# Side-chain replacements in a nanobody modelled against Desulfitibacter Prp

The target is the ribosomal processing cysteine protease Prp from Desulfitibacter.

Target sequence: MVIVKIIFKDKDNKEIVGFQIEGHAHFSQKGQDIVCSAVSVLAQTTIIGLGKYLCESSFNYSIKDGYLDCKLQNKLTSDENKAAQILLTTMYLGIQSIEESYASHVRILKEV

Starting nanobody, numbered sequentially along the chain: EVQLVESGGGLVQAGGSLRLSCVASGITLEDLARAWYRQPPGNERDWVATIIGKRTNYADSVKGRFTVSRDNAKNTLYLQMNSLEPEDTATYYCWDFFRGIWGQGTLVTVSS

A model of the two together, with the target as the first chain:
Amino acid sequence: MVIVKIIFKDKDNKEIVGFQIEGHAHFSQKGQDIVCSAVSVLAQTTIIGLGKYLCESSFNYSIKDGYLDCKLQNKLTSDENKAAQILLTTMYLGIQSIEESYASHVRILKEV
Amino acid sequence: EVQLVESGGGLVQAGGSLRLSCVASGITLEDLARAWYRQPPGNERDWVATIIGKRTNYADSVKGRFTVSRDNAKNTLYLQMNSLEPEDTATYYCWDFFRGIWGQGTLVTVSS
């Protein structure tokens, strides 16, 4: 099972400021775990996109075996914040769609 | 099926250099996260370096000495290791985050 934590700025759950993905280390040991691969690609492409539109000082990430973490820093420009919210919200919507179809494989937790 | 094959390991004297290669066979997604890990004799695997897109991160113990890079035309990940120390002695593994797969490893031995 993959656990996806979405970190919101406020309790209104509108602005995303980070996310964490944890799971069992062997998602694709067999090369057949499509659900875990889909979550992984969504998260990684979001980080690649953030790197394209945000300065390196505007966000941090860690990618390790069984763990992926990303968080926005405090001083984004208006343009950076717009890009970040589009990318993070798109990732969140994609992961929600996967969770709805595969709830035994993916769980979303919301945090502030 | 995707497989990762490391090469370039061997015996080297302290202060020396080696370049490790990891060739991926099969269909891969360029720019997704790949990493180097190492397993010292009798110890657990330790993270060494990660590349995602054009961005790189390093463990503190190897910063300034090791450089990760990739050649997408050859589907190959590299680890350039300079100023090698006996503590760098380990089996080095290539890791693909998308599929969660490991290579078979290549042994690096650094003698005093």

All structures and outcomes are computational predictions, and none comes from an assay.

## Asn57Leu

In the starting design, which is the first lead, Asn57 of the binder's CDR2 packs against Tyr61 on a target strand. The predicted effect of Asn57Leu on binding is a reduction. The mutant has no reliably modelled pose, so its contacts are unknown. The site may prefer a side chain that can form hydrogen bonds, which leucine cannot.

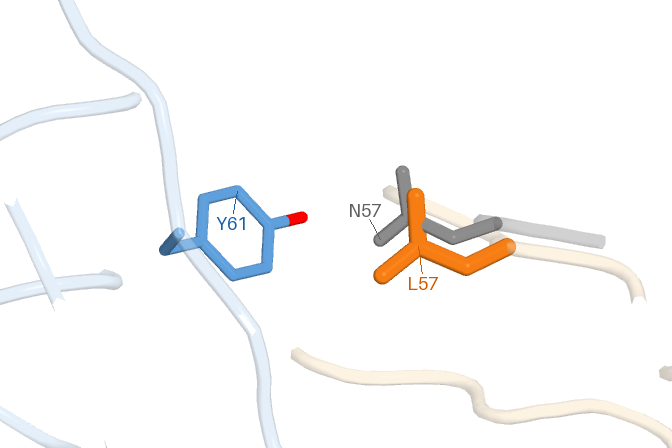
Asn57Leu beside target Tyr61, with the old side chain in gray, the new one in orange and target residues in blue. The close-ups each come from a single predicted structure, whose polar contacts are dashed; the discussion ignores those that don't recur across predictions.

## Asn57Lys

The same asparagine, resting on target Tyr61, is replaced by lysine. When Asn57Lys is introduced, predicted binding improves, and the mutant becomes the current lead. Lys57 keeps the Tyr61 contact and adds a hydrogen bond to target Asn60, while binder Phe98 gains packing against target Phe27. Lysine probably suits this strand because its methylene groups can lie along the ring while its amine reaches a polar partner.

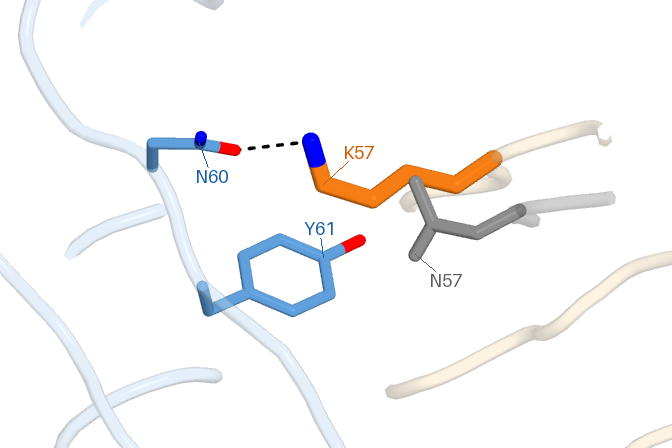
Asn57Lys with target Asn60 and Tyr61.

## Asp31Ser

Asp31 in the binder's CDR1 only grazes Ile48 on a target helix. With Asp31Ser applied, binding is expected to fall. Ser31 touches Ile48 just as lightly. Elsewhere, binder Trp102 gains contact with target Asp65, and binder Phe98 loses target Phe27. The local contacts do not explain the decline.

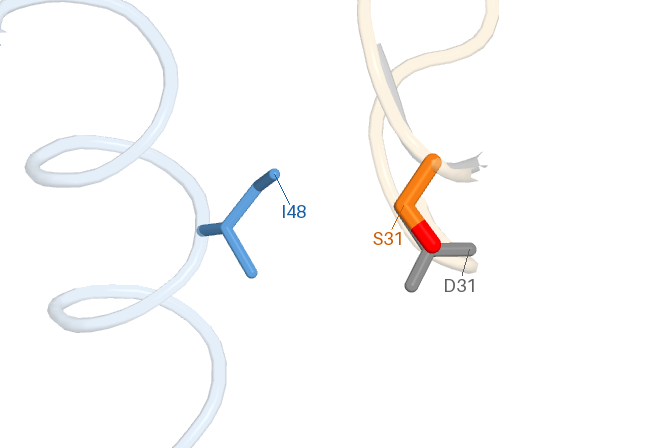
Asp31Ser with target Ile48.

## Gly53Phe

Gly53 in the binder's CDR2 also lies at the fringe of target Ile48. If Gly53Phe is made, the binder is predicted to bind far worse. No dependable pose emerges. A phenyl ring may not fit this close to the helix, or the loop may need a backbone conformation that glycine adopts more easily.

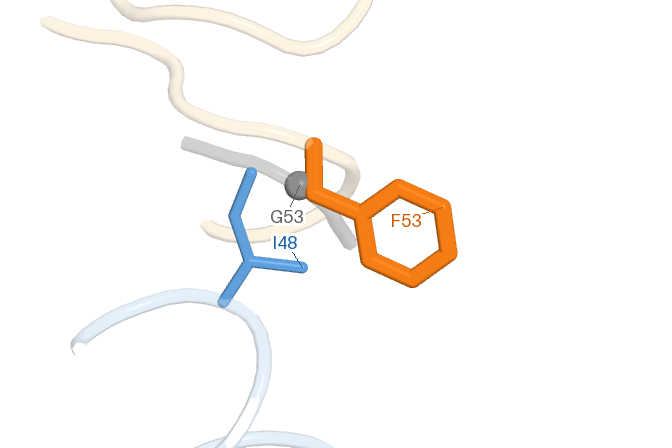
Gly53Phe with target Ile48.

## Ile52Val

Ile52 in the binder's CDR2 packs between the target's helical Gln44, Ile47 and Ile48 and its strand residues Tyr61 and Ile63. Ile52Val sends predicted binding sharply down relative to the current lead. The complex can no longer be modelled with confidence. Valine is shorter by only one carbon, which suggests that this largely hydrophobic pocket must be filled closely.

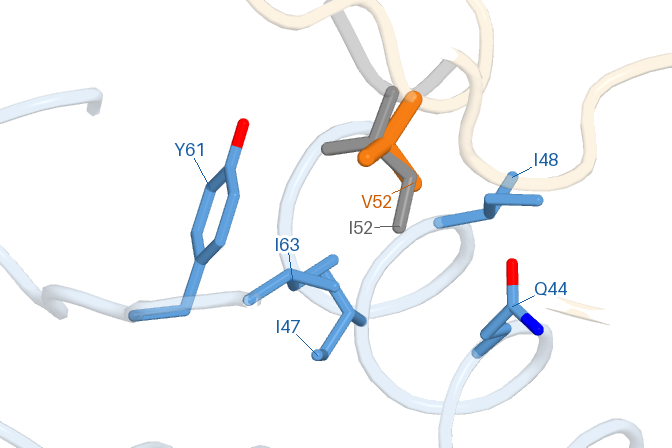
Ile52Val among target Gln44, Ile47, Ile48, Tyr61 and Ile63.

## Phe97Ile

Phe97 in the binder's CDR3 lies against target Gln44, Ile63, Lys64 and Leu68. In the prediction, Phe97Ile appears to hurt binding. Ile97 retains only Ile63, and the neighboring binder Phe98 loses target Phe27. With the rest of the loop unchanged, the branched side chain may give up the ring's packing without any compensating gain.

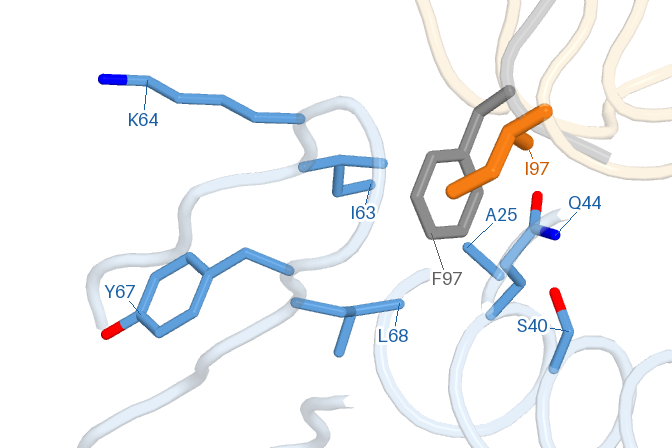
Phe97Ile with nearby target residues, including Gln44, Ile63, Lys64 and Leu68.

## Leu32Val/Phe98Pro/Gly100Leu

In the binder, Leu32 of CDR1 packs on target Gln44. In CDR3, Phe98 contacts target Phe27, Ser37 and Val41, and Gly100 brushes target His26. The predicted effect of Leu32Val/Phe98Pro/Gly100Leu, judged against the current lead, is a large reduction. The mutant has no credible pose. Valine shortens a contacting side chain, while proline and the loss of glycine both restrict the CDR3 backbone, but the contributions cannot be separated.

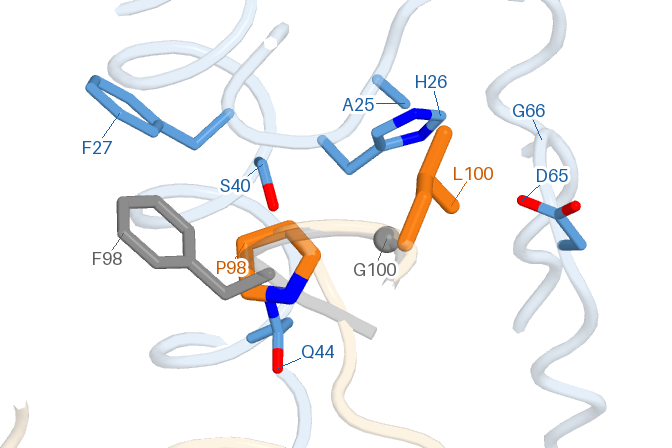
Phe98Pro and Gly100Leu laid onto the current lead's pose, near target residues including His26, Phe27, Ser40 and Gln44.

## Asp31Leu

Binder Asp31, in marginal contact with target Ile48, is here exchanged for a hydrophobic residue. When Asp31Leu is introduced, predicted binding is greatly weakened. No reliable pose is obtained. Since serine also fares worse than aspartate, the carboxylate may support the shape of CDR1 or the charge balance, although the contacts show neither role.

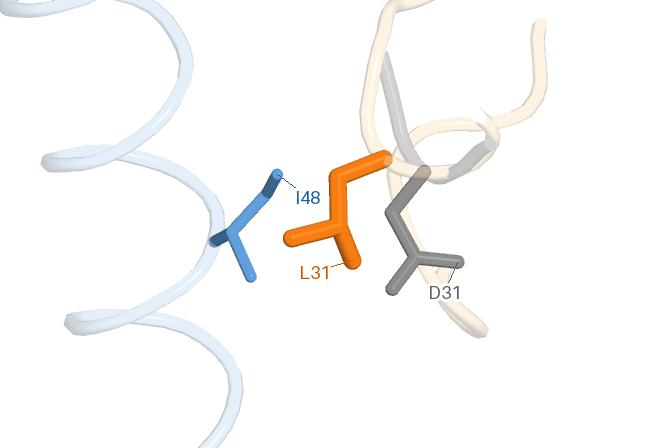
Asp31Leu laid onto the current lead's pose, beside target Ile48.

## Phe97Met

Methionine offers a flexible substitute for the binder's Phe97 ring, which touches target Gln44, Ile63, Lys64 and Leu68. With Phe97Met applied, modelled binding is reduced. Met97 keeps all of these partners except Lys64. Binder Trp102 gains target Asp65, and binder Phe98 again loses target Phe27. Methionine preserves more packing than isoleucine and still falls short, so the fit of the surrounding loop may matter more than the contacts of residue 97 itself.

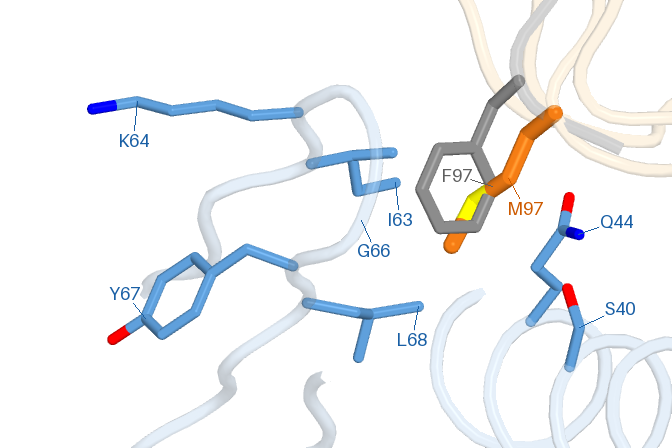
Phe97Met with nearby target residues, including Gln44, Ile63, Lys64 and Leu68.

## Leu29Ile

Leu29 in the binder's CDR1 makes only glancing contact with Val41 on the target helix. If Leu29Ile is made, the binder is expected to bind about equally well, and the replacement is not retained. Ile29 is just as peripheral, which probably explains why the change in branching matters little.

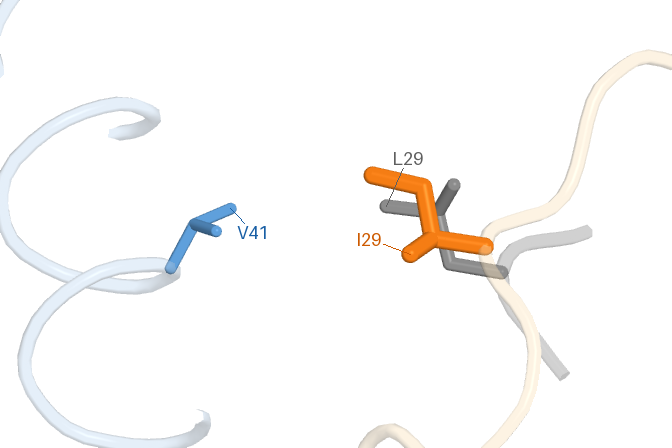
Leu29Ile with target Val41.

## Arg55Leu

Arg55 in the binder's CDR2 hydrogen-bonds to the backbone of target Gly51 and Leu54, and packs against target Gly51, Glu56, Phe59 and Tyr61. Arg55Leu sends predicted binding sharply up, and the mutant becomes the current lead. Leu55 gives up the hydrogen bonds but keeps every packing partner. Binder Phe98 also shifts from target Phe27 to Ser40. The patch formed by a glycine and two aromatic rings likely suits leucine, which covers it without the cost of desolvating a charge or ordering a long side chain.

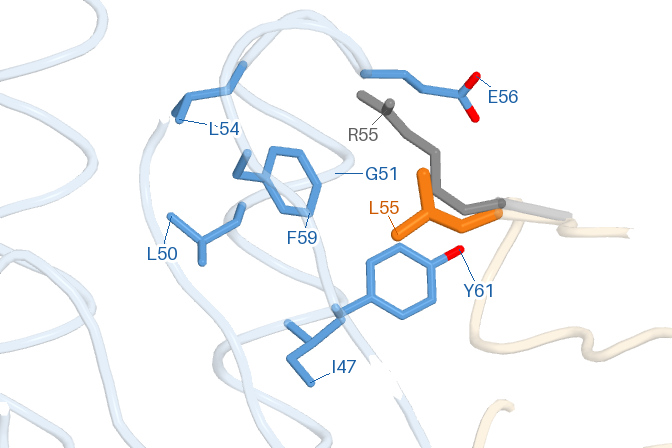
Arg55Leu with nearby target residues, including Gly51, Leu54, Glu56, Phe59 and Tyr61.

## Lys57Gln/Arg99Asn/Gly100Glu

In the current lead, Lys57 hydrogen-bonds to target Asn60 and the Tyr61 backbone, and packs on Tyr61. In CDR3, Arg99 skims target His26 and Phe27, and Gly100 skims His26. Lys57Gln/Arg99Asn/Gly100Glu appears neutral for predicted binding and is not carried forward. Gln57 keeps both interactions with Tyr61 but loses Asn60. Asn99 has no persistent target contact, Glu100 lightly touches target His24, Ala25 and Cys36, and binder Trp102 gains target Asp65. Glutamine may be an adequate polar substitute, although opposing effects could also cancel.

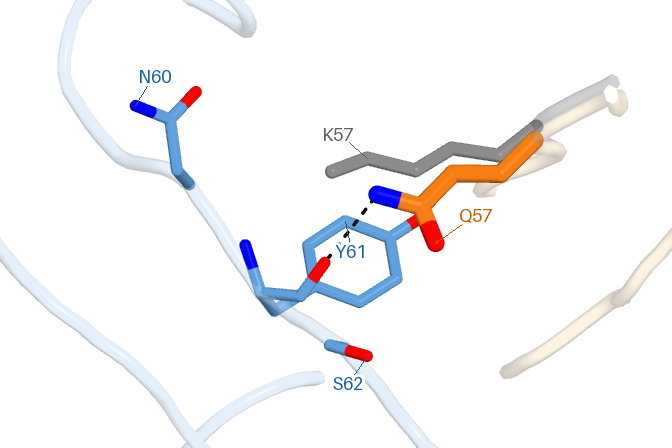
Lys57Gln with target Asn60, Tyr61 and Ser62.

## Leu55Ile/Lys57Arg/Trp95Phe

Binder Leu55 covers target Gly51, Glu56, Phe59 and Tyr61, and Lys57 engages target Asn60 and Tyr61. Trp95 in CDR3 lies across target Ile63, Lys64 and Asp65. The computed effect of Leu55Ile/Lys57Arg/Trp95Phe on binding is a reduction.

Ile55 trades target Glu56 for Ile47 and makes a backbone hydrogen bond to Tyr61. Arg57 forms a salt bridge with target Glu56 and hydrogen bonds to Asn60 and the Phe59 backbone. Phe95 keeps only Asp65, and binder Ala33 also loses target Ile63. Binder Phe97 gains target Tyr67, while Phe98 moves from target Ser40 back to Phe27. Lost coverage of Ile63 may outweigh the added polar bonds, but no replacement is tested alone.

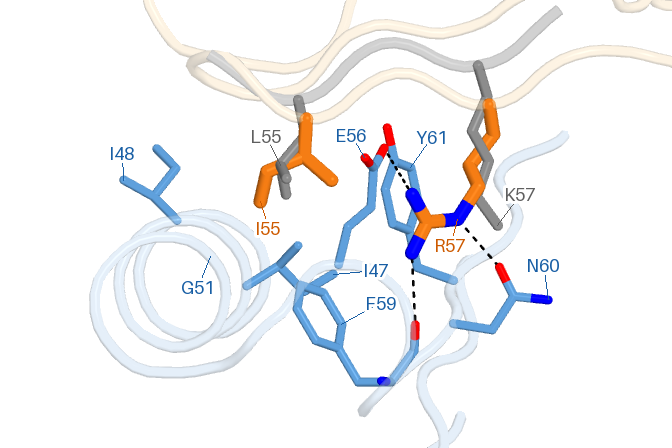
Leu55Ile and Lys57Arg with nearby target residues, including Ile47, Glu56, Phe59, Asn60 and Tyr61.

## Phe98Leu

Binder Phe98 rests on Ser37, Ser40 and Val41 of the target helix. When Phe98Leu is introduced, predicted binding is essentially unchanged, and the current lead stands. Leu98 packs only on Ser37, while binder Phe97 gains target Tyr67. This surface of small side chains apparently does not require an aromatic partner.

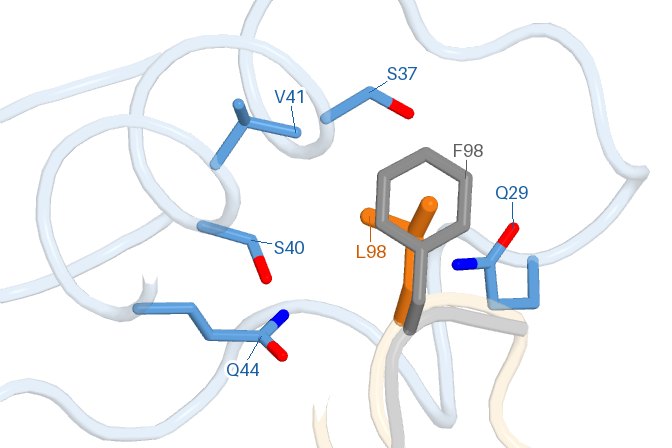
Phe98Leu with nearby target residues, including Ser37, Ser40 and Val41.

## Gly100Glu

Gly100 in the binder's CDR3 sits at the edge of target His26. With Gly100Glu applied alone, binding is expected to weaken. Glu100 packs against target His24 and hydrogen-bonds to it, but binder Phe98 loses target Ser40. The new bond may not repay a disturbance of the loop. The same replacement is present in the neutral Lys57Gln/Arg99Asn/Gly100Glu mutant, so its cost may depend on the accompanying changes.

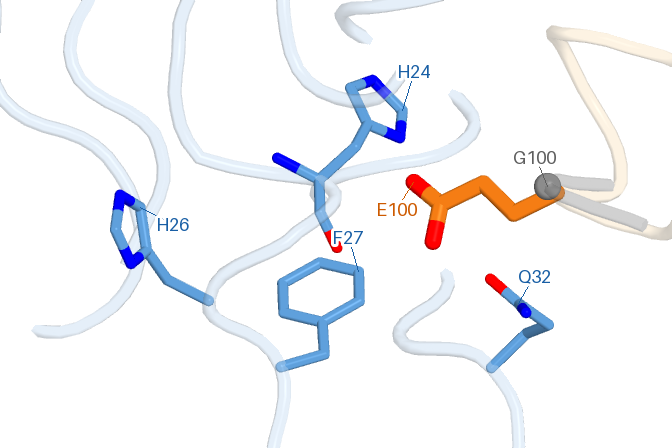
Gly100Glu with target His24, His26, Phe27 and Gln32.

## Phe97Ala/Phe98Leu/Arg99Ser

In the binder's CDR3, Phe97 packs on target Gln44, Ile63, Lys64 and Leu68, and Phe98 on target Ser37, Ser40 and Val41. Arg99 lightly touches target His26 and Phe27. If Phe97Ala/Phe98Leu/Arg99Ser is made, the binder is predicted to bind better, and this mutant becomes the current lead.

Ala97 only grazes target Ser40, Gln44 and Ile63, Leu98 packs on Ser37 and Val41, and Ser99 brushes Ala25. The contacts are sparser and do not explain the gain. Phe98Leu alone is neutral and the single replacements of Phe97 are unfavorable, so the loop may settle better when these side chains shrink together. Neither Phe97Ala nor Arg99Ser is tested separately.

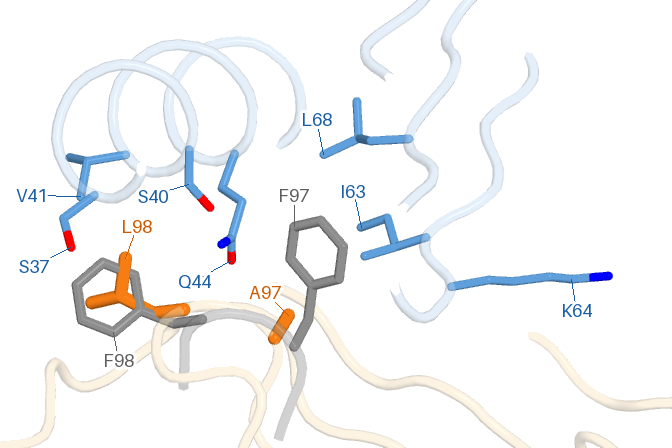
Phe97Ala and Phe98Leu with nearby target residues, including Ser37, Val41, Gln44 and Ile63.

## The resulting design

The best design overall carries Arg55Leu/Asn57Lys/Phe97Ala/Phe98Leu/Arg99Ser. Its interface is modelled with confidence, and it is predicted to bind far better than the starting nanobody.

Final sequence: EVQLVESGGGLVQAGGSLRLSCVASGITLEDLARAWYRQPPGNERDWVATIIGKLTKYADSVKGRFTVSRDNAKNTLYLQMNSLEPEDTATYYCWDALSGIWGQGTLVTVSS

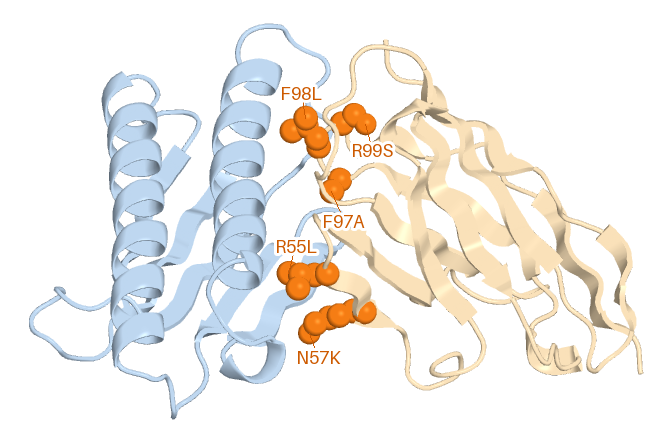
The final complex, with the target in pale blue, the binder in pale orange and side chains that differ from the start as orange spheres.

## What the target wants from a binder

The predictions favor close hydrophobic packing by CDR2 between the target's helix and strand. Binder position 52 is best kept as isoleucine, against target Ile47, Ile48, Tyr61 and Ile63. Position 55 favors leucine over arginine on the target's Gly51, Phe59 and Tyr61 patch. Position 57 favors a long polar side chain, lysine being the best supported, that lies on target Tyr61 and hydrogen-bonds to the strand.

Binder Leu32 and Ala33 hold target Gln44 through packing and a backbone hydrogen bond, respectively. Trp95 covers target Ile63 to Asp65, and framework Trp102 also meets Asp65. These residues persist in the best design, though none is varied alone. In CDR3, leucine suffices at position 98, and small residues at 97 and 99 are favored in combination with it.

The predictions argue against shortening binder Ile52, placing a bulky ring at Gly53, using leucine at 57, or exchanging Asp31 for serine or leucine. They also disfavor Phe97Ile, Phe97Met and Gly100Glu as single replacements. Added hydrogen bonds or salt bridges are an unreliable guide on this surface, where the largest predicted gain comes from exchanging a hydrogen-bonding arginine for leucine.